Researcher: The target is a bacterial acyl-CoA thioesterase: MKKTTKQASQRSPAERPDRTGPAADAFPRDQIPSIRRVMMPRDTNAFGTIFGGVILSEIDLAAAVEAHRHHAGRLVTVAMDGVVFRAPVHVGDCVSFYTETLRVGRTSVRVKIRVWAEARFSTGKEVFVTEAEATMVAVNESGEKVPLRPKGR

The starting minibinder is: SRRFLLERMEVRDERTGRTAALDLRIRPRDLEEYERFRRELLPAVDRLLLEAFGDPAPPYRVRIRFEFVKEN

Modeller: Every structure, gain, loss and unchanged result here is computed, not measured.

Researcher: What does P56E+F68I+K70L do?

Modeller: Binder Pro56 touches target Phe47, Phe68 covers target Val76, Val78 and Val139, and Lys70 pairs with target Glu144. The step is predicted to be very harmful. No reliable pose emerges, so contacts cannot single out a cause.

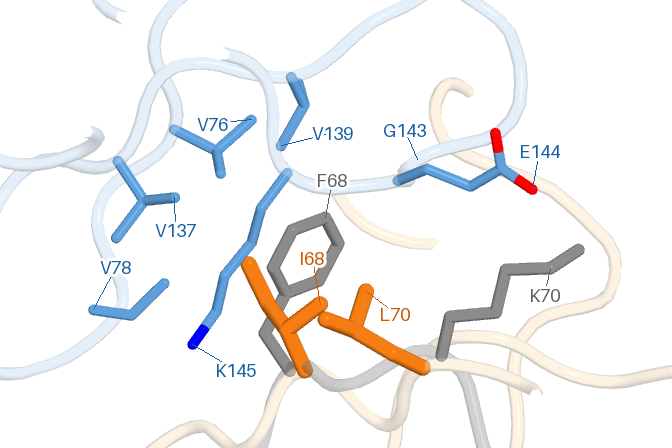
F68I+K70L near target Val76, Val78, Val139 and Glu144, with old side chains gray, new ones orange and target residues blue. The close-ups each come from a single predicted structure, whose polar contacts are dashed; the description keeps to bonds found in a majority of the models.

Researcher: And E51T+R61E+K70R?

Modeller: Binder Glu51 has no lasting contact, Arg61 touches target Val84, and Lys70 has its salt bridge. This is predicted to be strongly harmful. Glu61 still meets Val84, but Arg70 loses the bridge. Reversing the charge at 61 may contribute.

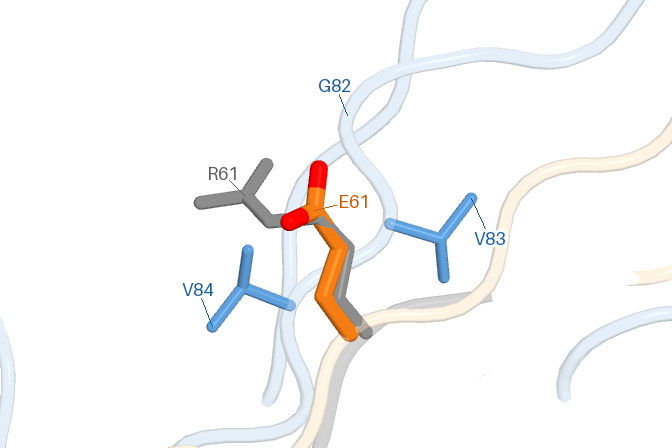
R61E beside target Gly82, Val83 and Val84.

Researcher: What about L31V+Y60W+K70R?

Modeller: Besides the Lys70 bridge, this involves binder Leu31, against target Arg74, Val76 and Val139, and Tyr60, backbone-paired with target Phe85. It is predicted to be harmless but no gain, so the start stays. Val31 loses Val76, while Trp60 keeps the pairing and adds target Gly52. The bridge goes again, suggesting it is dispensable.

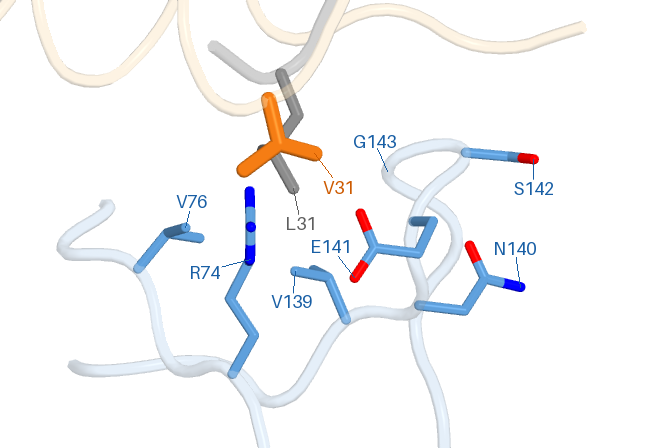
L31V near target Arg74, Val76 and Val139.

Researcher: How does L31F+P43F+F66W fare?

Modeller: On the binder's helix, Leu31 has those same neighbours and Pro43 grazes target Gly53; on its strand, Phe66 meets target Val78. The step is predicted to be very helpful and becomes the running best. In a shifted pose, Phe31 keeps leucine's partners, Phe43 covers target Gly53, Val54 and Ser57, and Trp66 spans target Thr77 to Met80, backbone-bonded to Val78. Larger aromatic side chains probably bury more surface, though no replacement earns the credit alone.

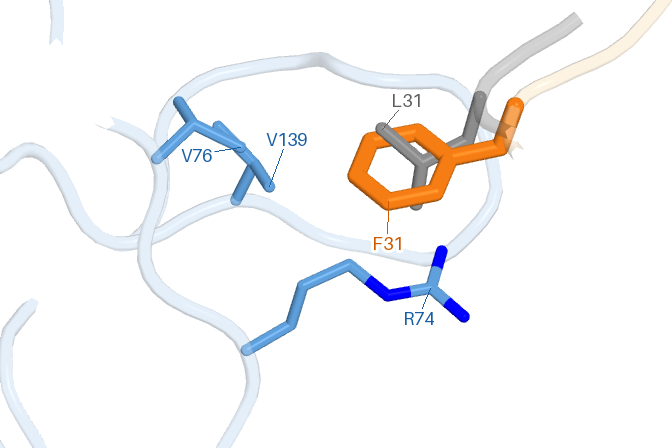
L31F near target Arg74, Val76 and Val139.

Researcher: From there, F31Y+R63I+I64V?

Modeller: Binder Phe31 sits on that valine patch, Arg63 brushes target Met80 and Asp81, and Ile64 is backbone-paired with Met80. Together the replacements are predicted to be very harmful. Tyr31 retains only target Arg74, Ile63 makes no stable contact, and Val64 loses the pairing. A hydroxyl may suit the nonpolar patch poorly.

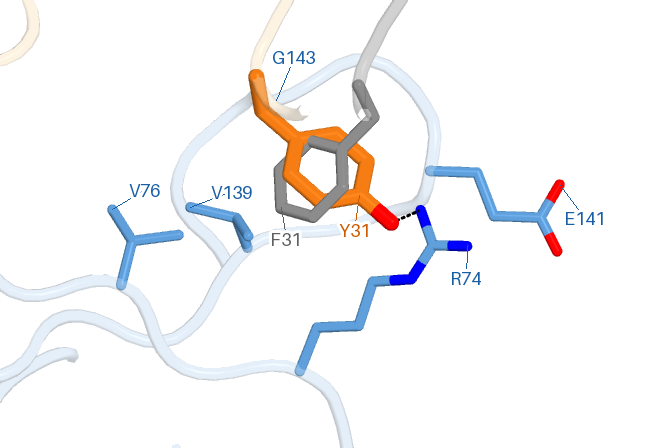
F31Y near target Arg74, Val76 and Val139.

Researcher: What happens with V45P+I64V+R65N?

Modeller: Binder Val45 touches target Gly52 and Leu56, Ile64 pairs with target Met80, and Arg65 bridges to target Asp81. The combination is predicted to be severely harmful. The pose moves, losing both pairing and bridge, and Pro45 only skims Leu56. Proline, lacking a backbone NH, may distort the helix.

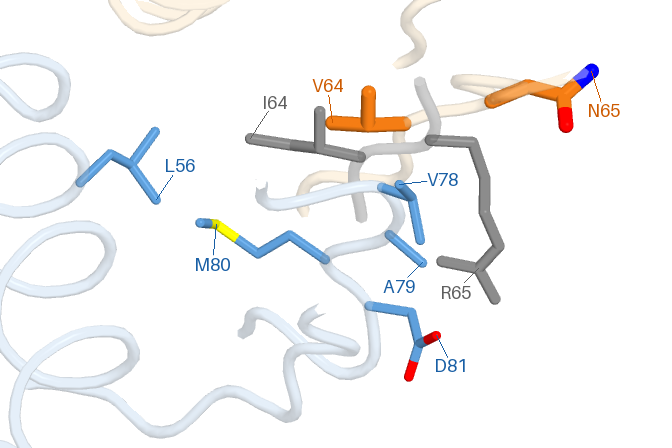
I64V+R65N beside target Ala79, Met80 and Asp81.

Researcher: And E14L+F43P+A52G?

Modeller: Binder Glu14 grazes target Pro17, Phe43 lies against the target's helix, and Ala52 has no regular partner. This step is predicted to be very harmful. Leu14 brushes target Val84, and Pro43 only brushes target Gly53. Losing the ring plausibly matters, and glycine may loosen the binder's helix.

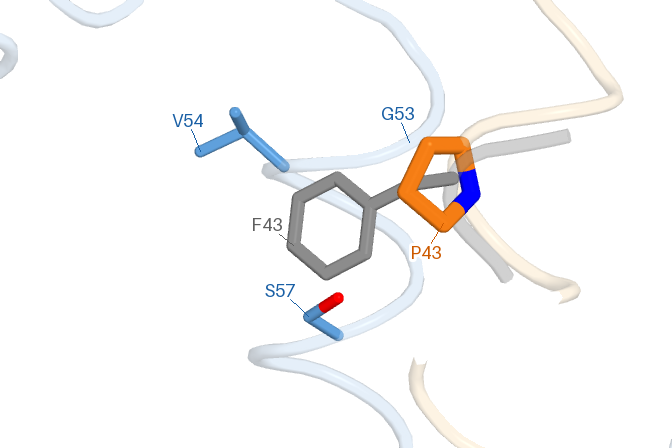
F43P beside target Gly53, Val54 and Ser57.

Researcher: What of R3Q+E14H+R65P?

Modeller: Binder Arg3 hydrogen-bonds to target Ser142's backbone, Glu14 skims target Pro17, and Arg65 engages target Ala79 and Asp81. The set is predicted to be highly harmful, leaving no dependable pose. Proline may disrupt the strand that pairs with the target.

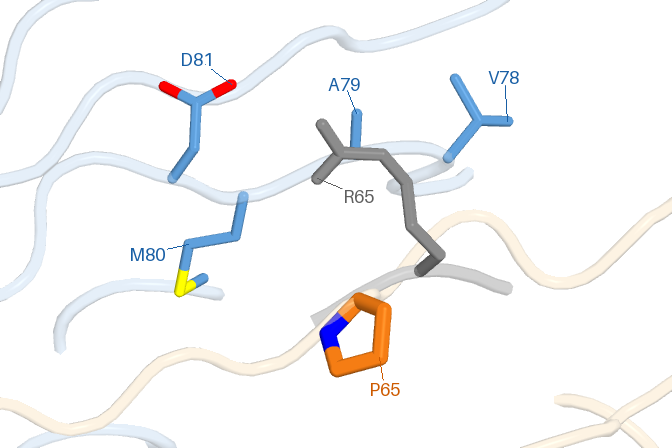
R65P beside target Ala79, Met80 and Asp81.

Researcher: How about D46Y+P58L+V62L?

Modeller: Binder Asp46 hydrogen-bonds to the backbone of target Gly52 and Gly53, Pro58 rests along target Phe85 to Pro88, and Val62 pairs with target Val83. Replacing them is predicted to be very harmful. No trustworthy pose remains. Aspartate probably caps the start of the target's helix, a role ill suited to bulky tyrosine.

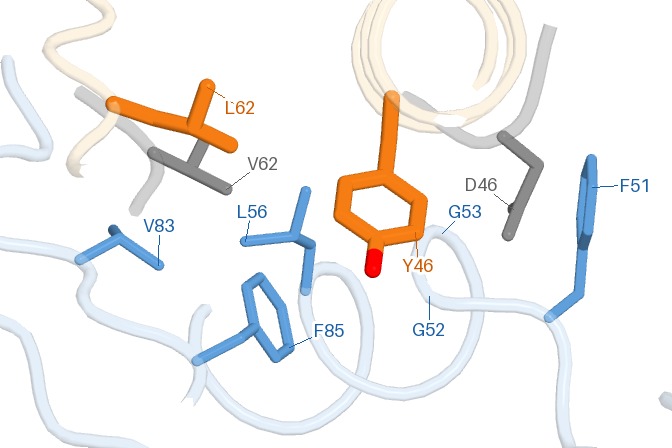
D46Y+V62L near target Gly52, Gly53, Val83 and Phe85.

Researcher: And E7M+R39K+R61K?

Modeller: Binder Glu7 has no stable contact, Arg39 engages target Ser57, Asp60 and Leu61, and Arg61 touches target Val84. This is predicted to be helpful, making it the running best. Met7 stays unengaged, Lys39 merely grazes Asp60, and Lys61 keeps Val84. Binder Phe31 gains target Ser142 and binder Glu35 gains target Val76, but the contacts do not clearly explain the improvement.

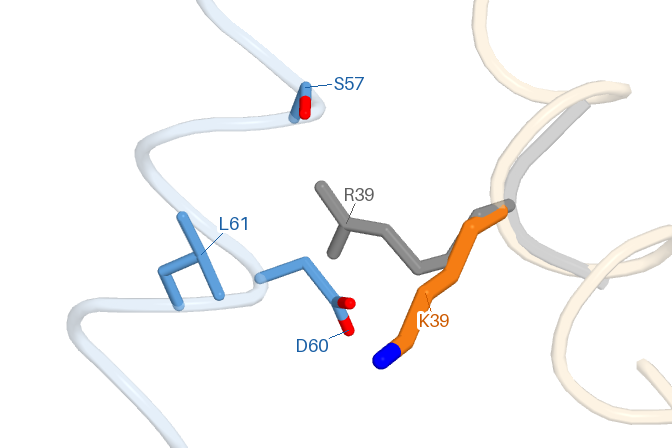
R39K beside target Ser57, Asp60 and Leu61.

Researcher: What does F43M+P58G+F68L do to that design?

Modeller: Binder Phe43 covers target Gly53, Val54 and Ser57, Pro58 meets target Phe85, Ala87 and Pro88, and Phe68 skims target Ser142 and Gly143. The step is predicted to be strongly harmful. Met43 loses Ser57, while Gly58 and Leu68 disengage. Flexible residues may hold these surfaces less well than rings.

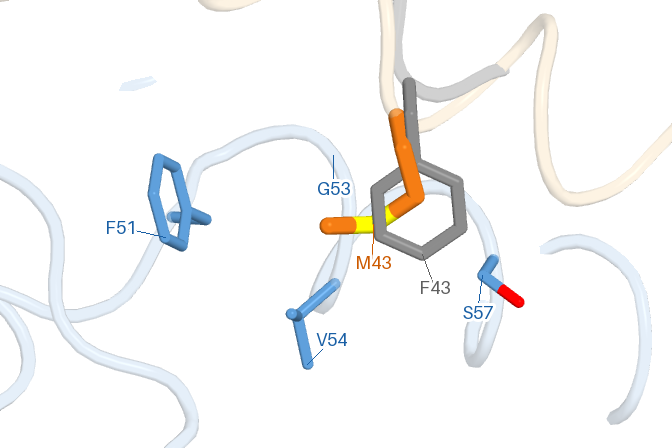
F43M near target Gly53, Val54 and Ser57.

Researcher: And F31Y+R38L+K39M?

Modeller: Binder Phe31 touches target Val76, Val139, Ser142 and Gly143; Arg38 bridges to target Asp60, which Lys39 grazes. The change is predicted to be very harmful. The pose shifts, with Tyr31 keeping the valines and Met39 touching Asp60, but Leu38 cannot form the bridge. Binder Glu35 now approaches Asp60, suggesting repulsion once the positive charges are gone.

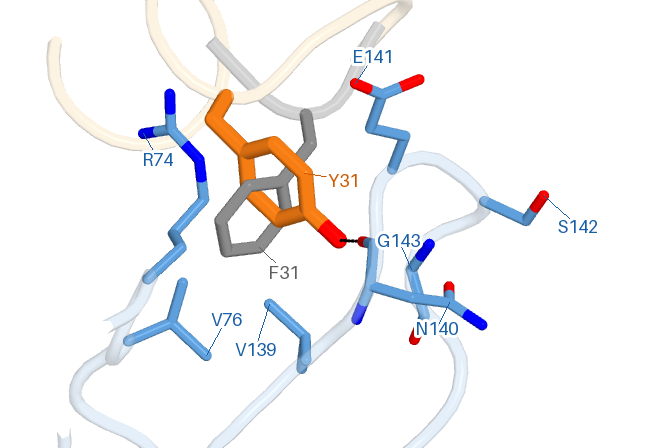
F31Y near target Arg74, Val76, Val139 and Gly143.

Researcher: What about F31Q+F43M+P58D?

Modeller: Binder Phe31, Phe43 and Pro58 cover the target's valine patch, helix and Pro88 loop, respectively. Exchanging them is predicted to be severely harmful. In an altered pose, Gln31 hydrogen-bonds to target Arg74 instead, Met43 trades target Ser57 for Phe51, and Asp58 detaches. Polar groups likely fit the patch and loop poorly.

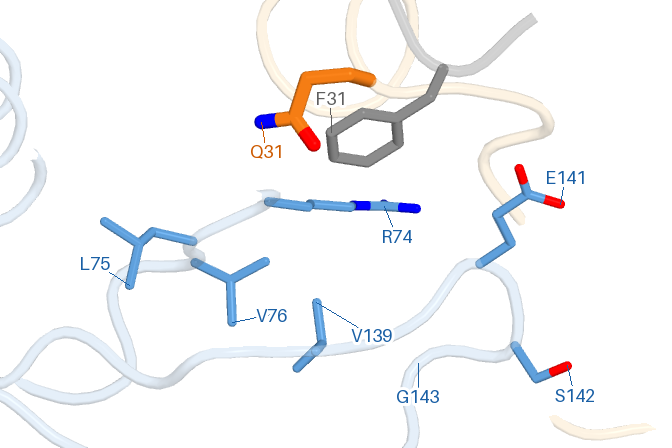
F31Q near target Arg74, Val76 and Val139.

Researcher: How does F31L+F37R+K61R compare?

Modeller: Binder Phe31 covers the target's valines, Phe37 has no persistent partner, and Lys61 touches target Val84. This one is predicted to be harmful. Arg37 stays unengaged and Arg61 keeps Val84, while Leu31 leaves the valines for target Arg74 and Glu141. Leucine may fill the patch less well.

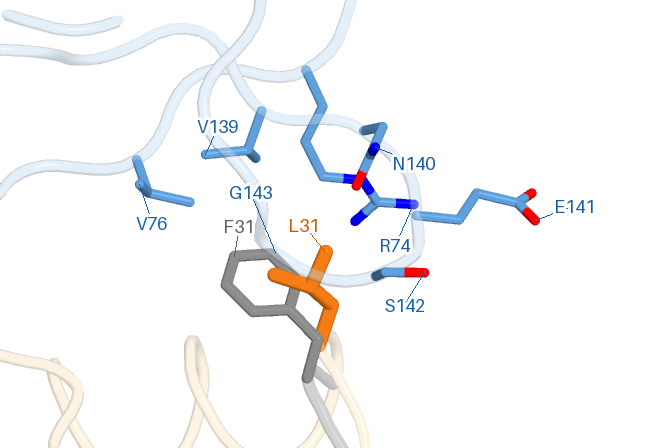
F31L near target Arg74, Val76, Val139 and Glu141.

Researcher: And R3Y+R63W+W66D?

Modeller: Binder Arg3 engages target Ser142 and Glu144, Arg63 touches target Asp81, and Trp66 spans target Thr77 to Met80. The step is predicted to be highly harmful. Tyr3 and Trp63 make only glancing contact; Asp66 keeps the backbone bond but touches only target Val78. Strand pairing apparently needs side-chain burial too.

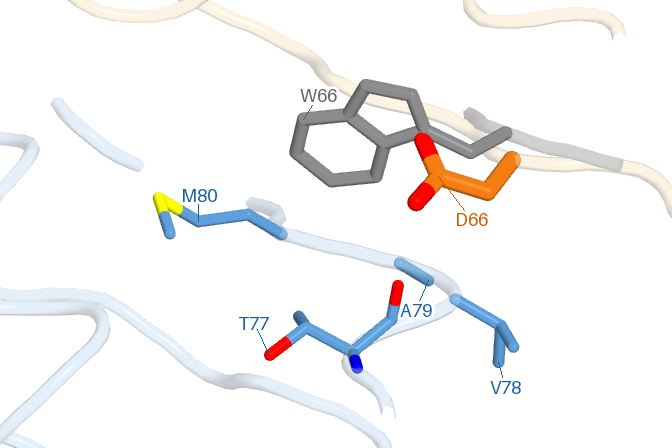
W66D beside target Thr77, Val78, Ala79 and Met80.

Researcher: What comes of R3Q+R38S+L42S?

Modeller: Binder Arg3 and Arg38 bridge to target Glu144 and Asp60, respectively, and Leu42 nestles against target Leu56, Ser57 and Met80. These replacements are predicted to be very harmful. Both bridges vanish, and the serines shift toward target Gly53 and Val54. The lost charges and nonpolar bulk probably help position the binder's helix.

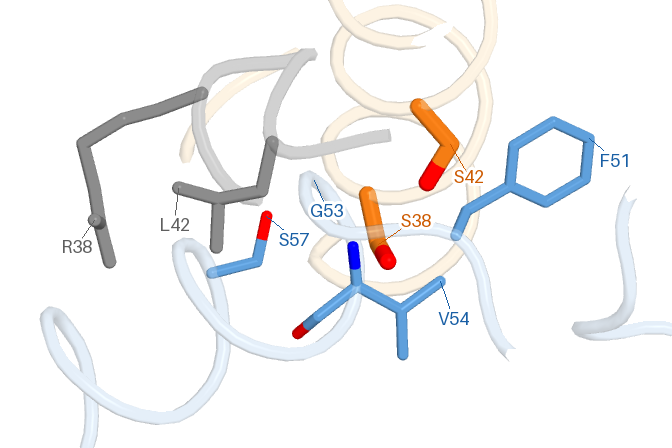
R38S+L42S near target Phe51, Gly53, Val54 and Ser57.

Researcher: Which design is best overall?

Modeller: The one carrying L31F+P43F+F66W and E7M+R39K+R61K, predicted to be far better than the start, with a confidently modelled interface: SRRFLLMRMEVRDERTGRTAALDLRIRPRDFEEYERFRKELLFAVDRLLLEAFGDPAPPYKVRIRWEFVKEN

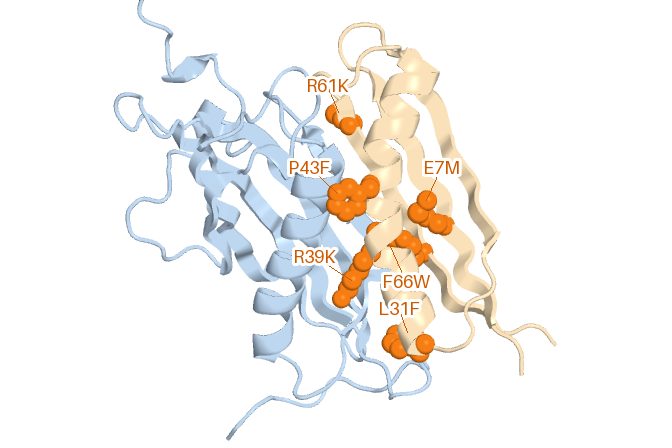
The final complex, target pale blue and binder pale orange, with side chains that differ from the start as orange spheres.

Researcher: What does this target want from a binder?

Modeller: The predictions favor a helix and a strand working together, though grouped replacements leave individual roles inferred. On the binder's helix, they favor Phe31 over target Val76 and Val139, nonpolar Leu42, Phe43 and Val45 against the target's helix, positive Arg38 by target Asp60, and Asp46 accepting backbone hydrogen bonds from target Gly52 and Gly53.

Binder Pro58 fits the target's Pro88 loop. Binder Tyr60, Val62, Ile64 and Trp66 then pair with the target's backbone between Val78 and Phe85, with tryptophan adding broad cover and binder Arg65 meeting target Asp81.

The predictions disfavor proline within the contacting helix or strand, polar residues at binder positions 31, 42 and 58, a small charged residue at 66, bulk at 46, and stripping the positive charge facing target Asp60.